Substitutions in a nanobody against a MerR-type HTH protein

The starting design is a nanobody directed at an HTH MerR-type domain-containing protein from Salipiger pallidus.

Target sequence: MIAPATPTERYQTISKVAEQLQYPPHILRFWESKFPFLTPVQRAGGRRYYRREDIALLQVVAYLLHEKGPTLKAVQSRYKDLGKRNFLR

Starting nanobody: EVQLQESGGGLVQAGGSLRLSCAASGSIANAAILGWYRQAPGKQREVVAVIYSRGSTDYVDSVKGRFTISRDNAKNTVYLQMNSLKPEDTAVYYCNVFTRGGTPYEEWGKGTLVTVSS

Every structure here, and every gain, loss or tie, is a computational estimate and not a measurement. Residues are numbered sequentially along each chain, without an antibody numbering scheme.

The binder's CDR2 lies against target W31 and the stretch from L65 to L72, where a helix runs into a loop. Its CDR3 covers target L21 to P24, with I33 of CDR1 resting on target Y23 and I27. The framework takes part too: binder Y37 hydrogen-bonds to target H26, V47 packs against target F30, and D61 forms a salt bridge with target K34. This design is the first running best, and each mutant is made from the running best of the moment.

1. The first mutant changes S to Y at position 53 and S to T at position 56, both in CDR2. S53 hydrogen-bonds to target H66, while S56 only grazes target G69, P70 and T71. These substitutions are predicted to make the binder far more potent, and both are carried forward. Y53 packs against H66, and T56 hydrogen-bonds to the backbone of G69 and P70 while resting on P70 and T71. The ring and the extra methyl probably improve the fit, though their shares cannot be separated.

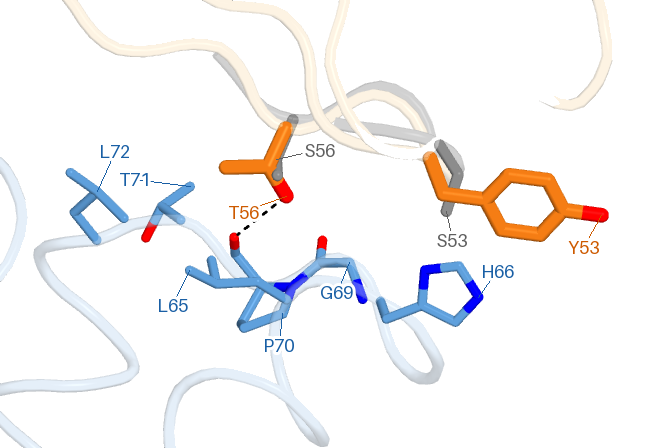
Substitutions S56T and S53Y near target H66, G69, P70 and T71, with old side chains in gray, new ones in orange and target residues in blue. In every panel, a dashed line is a polar contact in that particular model; the description keeps to bonds found in a majority of the models.

2. Here Y goes to S at position 53, R to H at 54 and R to K at 100. Y53 rests on target H66; R54 bonds to the backbone of target E67 and lies along E67 to G69; R100 bonds to the backbone of target L21 and Q22. Computationally, this mutant compares very unfavorably with the running best. S53 and H54 both find backbone hydrogen bonds, but K100 loses the bond to Q22, as does neighboring G101. Lost ring packing and a looser CDR3 may both contribute.

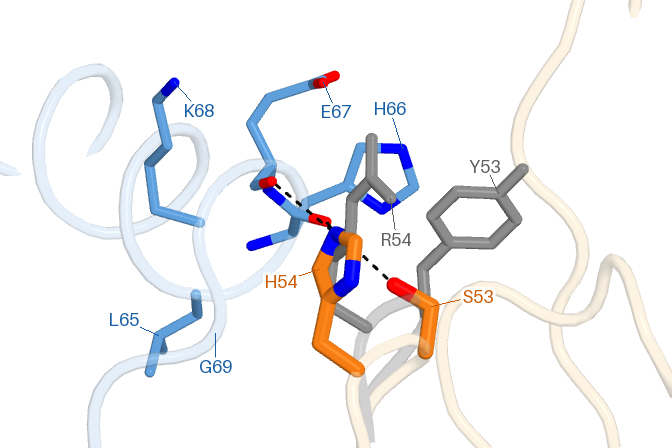
Substitutions R54H and Y53S near target H66, E67, K68 and G69.

3. Next, Y goes to F at position 52 and R to N at 54. Y52 hydrogen-bonds to target W31 and packs against W31 and L65, and R54 follows target E67 to G69. According to the prediction, this mutant binds much worse. F52 keeps the packing but has no hydroxyl for the bond. N54 turns to target L64 and L65, and binder T56 loses its backbone bonds, which suggests that CDR2 has shifted.

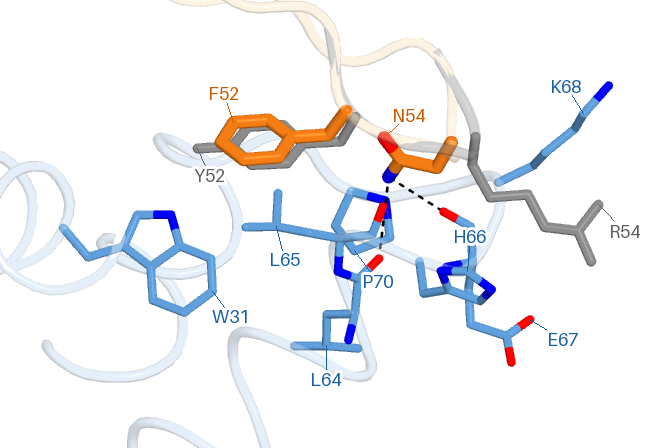
Substitutions R54N and Y52F near target W31, L64, L65 and E67.

4. This mutant changes Y to K at position 53 and D to T at 58. Y53 covers target H66, while D58 touches target F30 and L72 and forms a salt bridge with K34. So altered, the binder is expected to attach much less firmly. K53 finds no lasting contact, T58 keeps only F30 and L72, and the binder's hold on target G69 and Q22 loosens. Leaving H66 uncovered is one plausible cause.

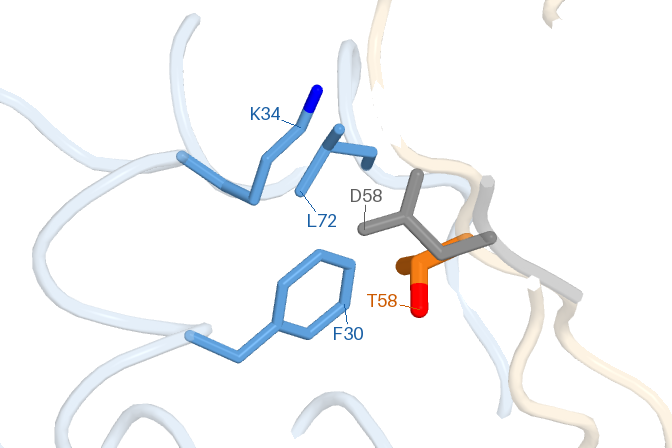
Substitution D58T near target F30, K34 and L72.

5. Now D goes to A at position 58 and Y to R at 105. D58 sits by target F30, K34 and L72, whereas Y105 in CDR3 has no stable contact. The pair is predicted to make the binder more potent and joins the running best. A58 still packs against F30 and L72, and R105 stays clear of the target. A small nonpolar group may suit this hydrophobic patch better than a carboxylate, even without the salt bridge, although R105 could act indirectly.

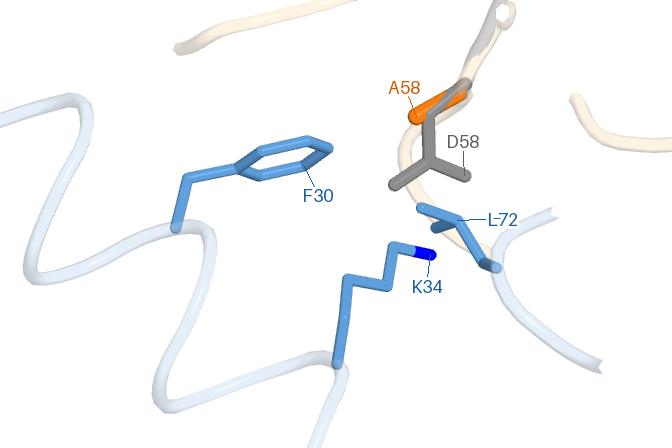
Substitution D58A near target F30, K34 and L72.

6. The substitutions are A to R at position 32, Y to S at 53 and R to H at 54. A32 brushes target H66, Y53 packs against it, and R54 holds target E67 to G69. In the computation, this mutant fares far worse than the running best. No reliable binding arrangement emerges, so contacts cannot explain the loss.

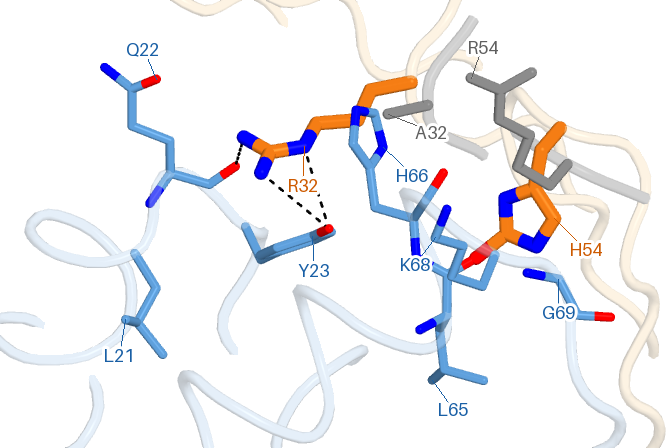
Substitutions R54H and A32R with target Y23, H66, K68 and G69.

7. Here Y goes to L at position 52, G to L at 101 and P to M at 104. Y52 engages target W31 and L65, G101 skims target Q22, and P104 rests on Q22. The prediction has this mutant binding much worse. L52 retains L65 but loses W31 entirely, L101 makes no lasting contact, and M104 still meets Q22. Losing the aromatic ring and hydroxyl beside W31 is the likeliest cost.

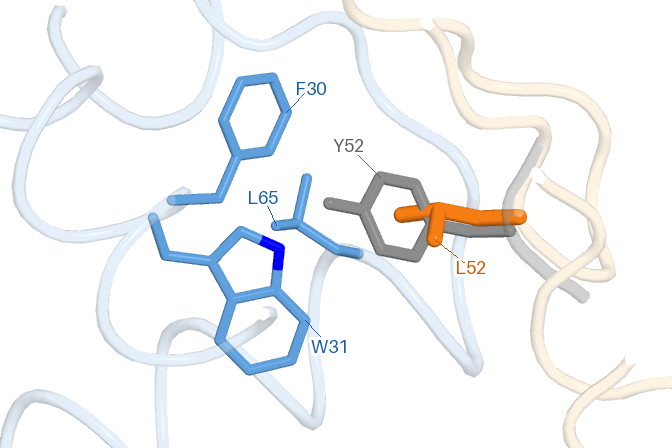
Substitution Y52L near target F30, W31 and L65.

8. This mutant changes A to S at position 29, G to K at 101 and E to S at 106. A29 has no stable contact, G101 skims target Q22, and E106 packs against target P24 and hydrogen-bonds to H26. Carrying these, the binder is expected to attach more firmly, and all three are kept. None of the new residues touches the target consistently, so the contacts leave the gain unexplained. The E106 interactions appear dispensable.

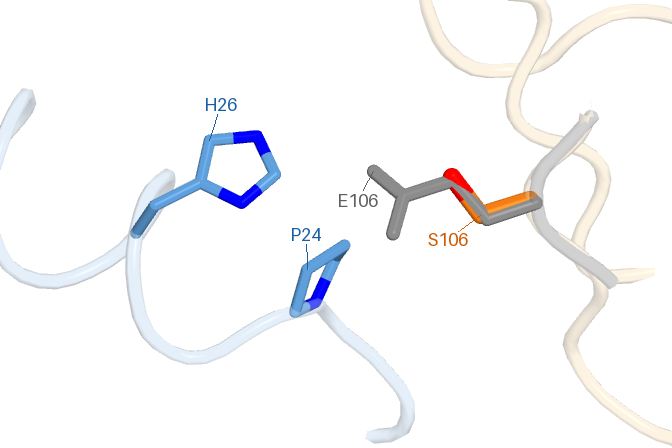
Substitution E106S near target P24 and H26.

9. Next, N goes to G at position 30 and Y to S at 53. N30 makes no lasting contact, and Y53 lies on target H66. The changes are predicted to leave the binder far less potent. G30 also stays off the target, while S53 hydrogen-bonds to both the backbone and side chain of H66. Those bonds apparently cannot replace a large side chain's packing, though glycine may also loosen CDR1.

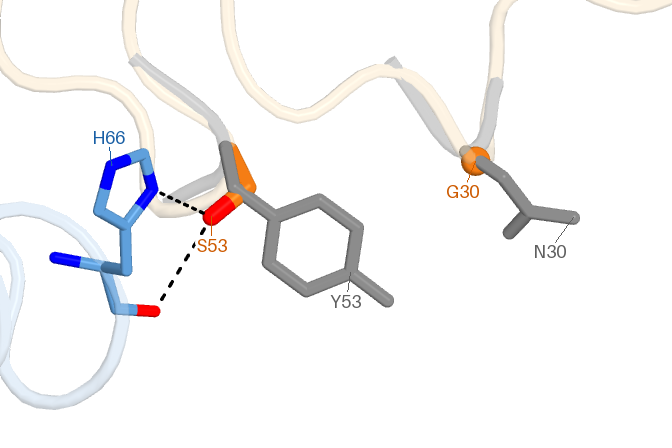
Substitutions Y53S and N30G with target H66.

10. Now Y goes to S at position 52 and R to W at 100. Y52 holds target W31 and L65, and R100 bonds to the backbone of target L21 and Q22 while packing against Y23. Computationally, the mutant compares very poorly with the running best. It has no dependable pose, perhaps because the CDR2 and CDR3 contacts are disturbed together.

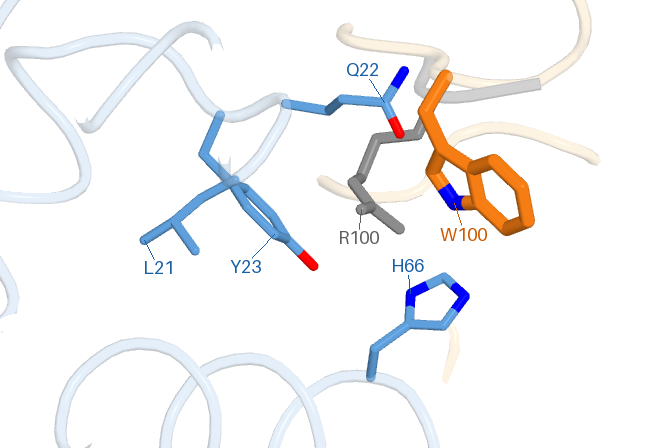
Substitution R100W near target L21, Q22 and Y23, with the mutant laid onto the earlier design's pose.

11. The substitutions are R to H at position 54 and P to G at 104. R54 spans target E67 to G69, and P104 rests on target Q22. According to the prediction, this mutant binds much worse. H54 bonds to the backbone of target H66 and touches E67 but no longer reaches K68 or G69, and G104 leaves Q22. Shorter reach and a more flexible CDR3 are both plausible costs.

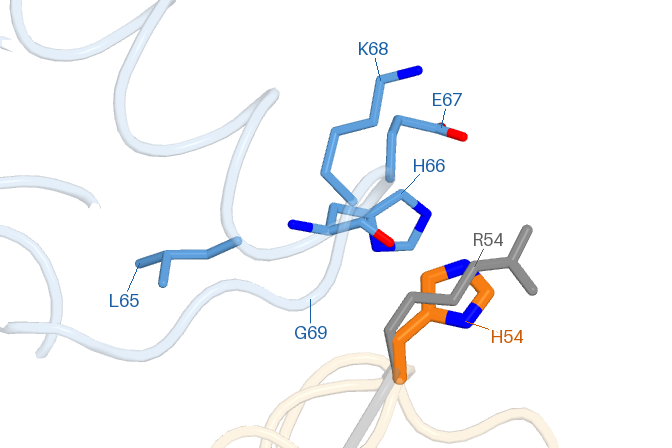
Substitution R54H near target H66, E67, K68 and G69.

12. Here R goes to N at position 54 and R to K at 100. The former holds target E67 to G69, the latter target L21 to Y23. The binder is expected to attach far less firmly. N54 again turns to target L64 and L65, binder T56 loses its bond to G69, and K100 bonds to L21 but not Q22. The recurring shift suggests that R54 helps seat its neighbors.

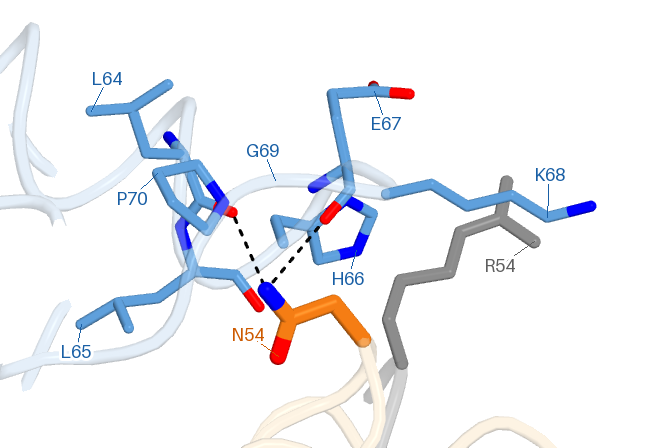
Substitution R54N near target L64, L65, E67 and G69.

13. This mutant changes Y to S at position 53, where the ring covers target H66, and R to K at 100, where arginine bonds to target L21 and Q22. The pair is predicted to make the binder much less potent. S53 again trades packing for hydrogen bonds. K100 packs against Q22 and Y23 but bonds only to L21, perhaps because an amine bridges backbone carbonyls less readily than a broad guanidinium group.

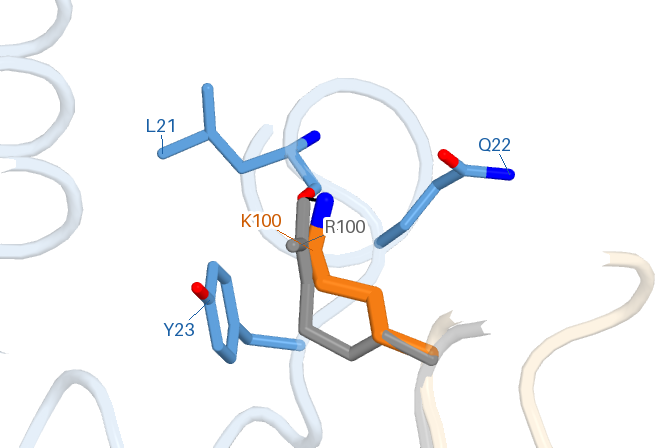
Substitution R100K near target L21, Q22 and Y23.

14. Next, T goes to S at position 56, R to K at 100 and K to G at 101. T56 grips target G69 to T71, R100 holds target L21 to Y23, and K101 has no stable contact. In the computation, the mutant compares unfavorably with the running best. S56 keeps the bond to P70 but loses the bond to G69 and the packing on P70 and T71, while G101 grazes Q22. K100 retains both backbone bonds this time, so the missing methyl at 56 is a reasonable suspect.

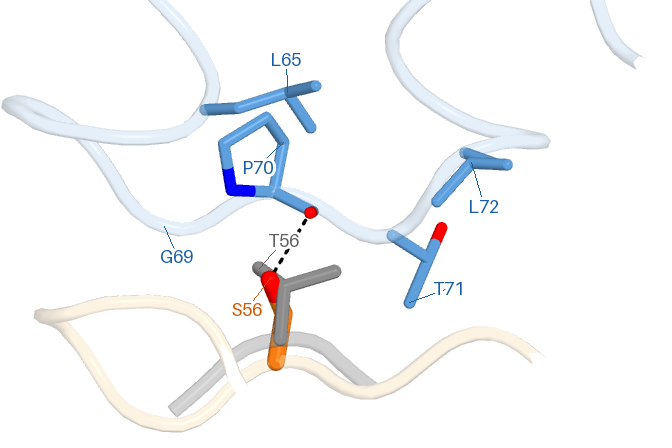
Substitution T56S near target G69, P70 and T71.

15. Now Y goes to S at position 53 and T to N at 56, replacing the residues on target H66 and on G69 to T71. The prediction has this mutant binding far worse. S53 bonds to the H66 backbone, N56 bonds to the backbone of target L65 and P70, and binder R54 slips off K68. Polar contacts again seem a poor exchange for close packing.

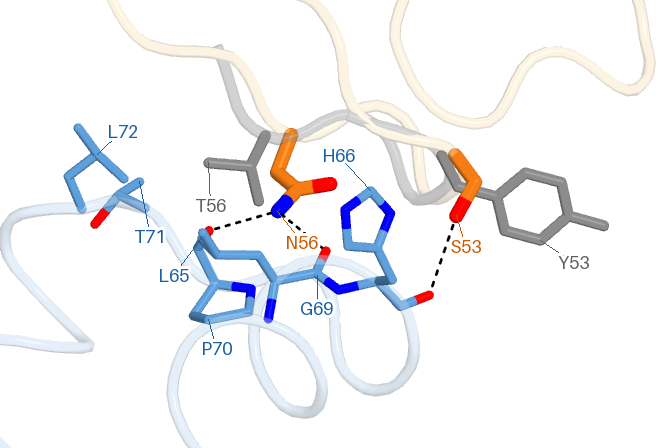
Substitutions T56N and Y53S near target L65, H66, G69 and P70.

16. The substitutions are A to S at position 32, Y to W at 52 and R to K at 54. A32 brushes target H66, Y52 engages target W31 and L65, and R54 spans target E67 to G69. Carrying them, the binder is expected to attach less firmly. S32 has no lasting contact, W52 keeps the packing without the hydrogen bond, and K54 touches only E67. Aromatic bulk and positive charge probably supply only part of what these positions need.

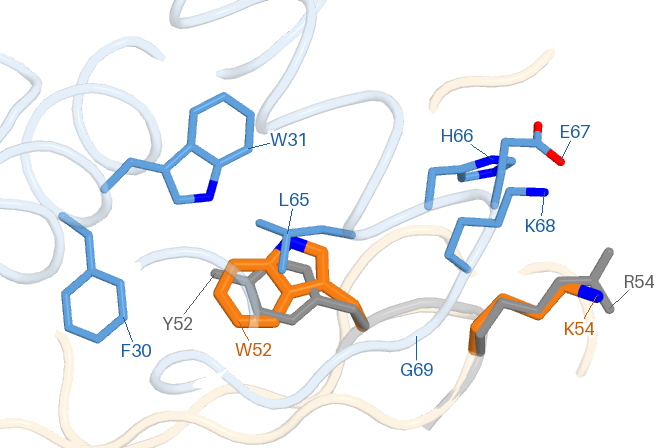
Substitutions R54K and Y52W near target W31, L65 and E67.

17. Here A goes to D at position 58 and T to V at 99. A58 lies on target F30 and L72, and T99 makes no stable contact. The changes are predicted to make the binder less potent. D58 restores the salt bridge with target K34, V99 stays off the target, and binder T56 loses T71. Together with mutant 5, this suggests that the bridge does not repay the cost of placing a charge against hydrophobic side chains.

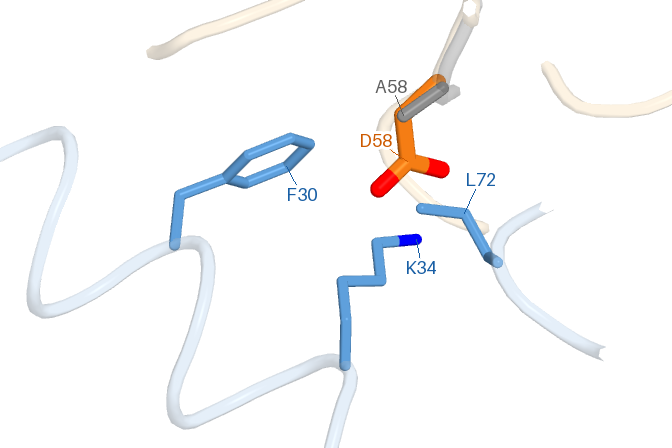
Substitution A58D near target F30, K34 and L72.

18. This mutant changes T to V at position 56, F to L at 98 and R to H at 100. T56 bonds to target G69 and P70, F98 packs against target Y23 and P24, and R100 bonds to target L21 and Q22. Computationally, it compares very unfavorably with the running best. V56 and L98 still pack, but valine has no hydroxyl for the backbone bonds. H100 moves to target H66, and binder Y37 loses its bond to H26. The lost hydrogen bonds probably matter together.

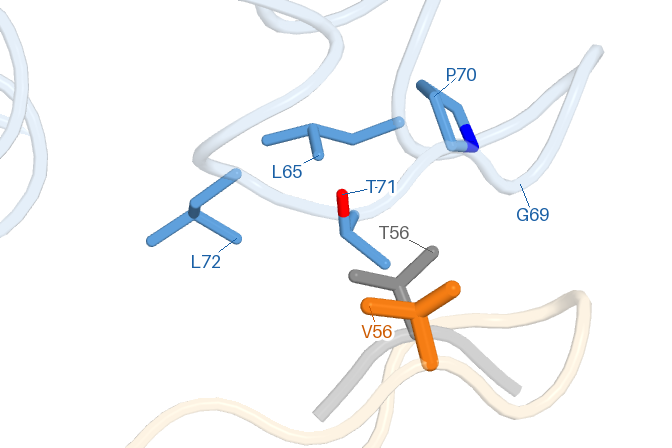
Substitution T56V near target G69, P70 and T71.

19. Here Y goes to R at position 53 and Y to F at 59. Y53 covers target H66, and Y59 bonds to target K34 through its own backbone. According to the prediction, this mutant binds about as well as the running best, which stays unchanged. R53 packs against H66, bonds to its backbone and forms a salt bridge with E67, while F59 keeps the backbone bond. Covering H66 seems to matter more than having an aromatic ring.

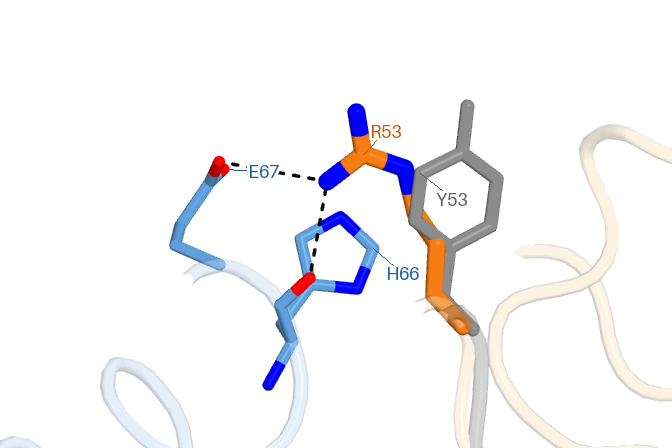
Substitution Y53R near target H66 and E67.

The overall best is mutant 8, predicted to bind far better than the starting design, with a confidently modelled interface. It carries S29, Y53, T56, A58, K101, R105 and S106.

Final sequence: EVQLQESGGGLVQAGGSLRLSCAASGSISNAAILGWYRQAPGKQREVVAVIYYRGTTAYVDSVKGRFTISRDNAKNTVYLQMNSLKPEDTAVYYCNVFTRKGTPRSEWGKGTLVTVSS

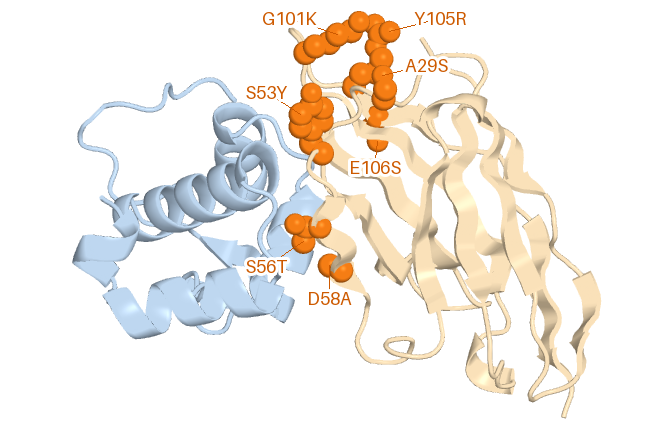
The whole final complex, with the target in pale blue, the binder in pale orange and side chains that differ from the start as orange spheres.

Substitutions always come in groups here, so preferences at single positions are inferences. The predictions favor a binder whose CDR2 fits closely against the target. Position 52 prefers tyrosine, which both packs against and hydrogen-bonds to target W31. Position 53 needs a side chain that covers target H66, as tyrosine and arginine do. Position 54 prefers arginine along target E67 to G69, and position 56 prefers threonine, with a hydroxyl for the target's loop backbone and a methyl for packing. Position 58 favors small, nonpolar alanine against target F30 and L72.

In CDR3, the predictions favor R100 against the backbone of target L21 and Q22, flanked by F98 and P104. Binder I33, Y37, V47 and D61 complete the interface but are never varied. The models argue against serine or lysine at 53, aspartate at 58, and the replacements tried at 52, 54, 56 and 100. On this target, an added hydrogen bond or salt bridge is not by itself a sign of better predicted binding.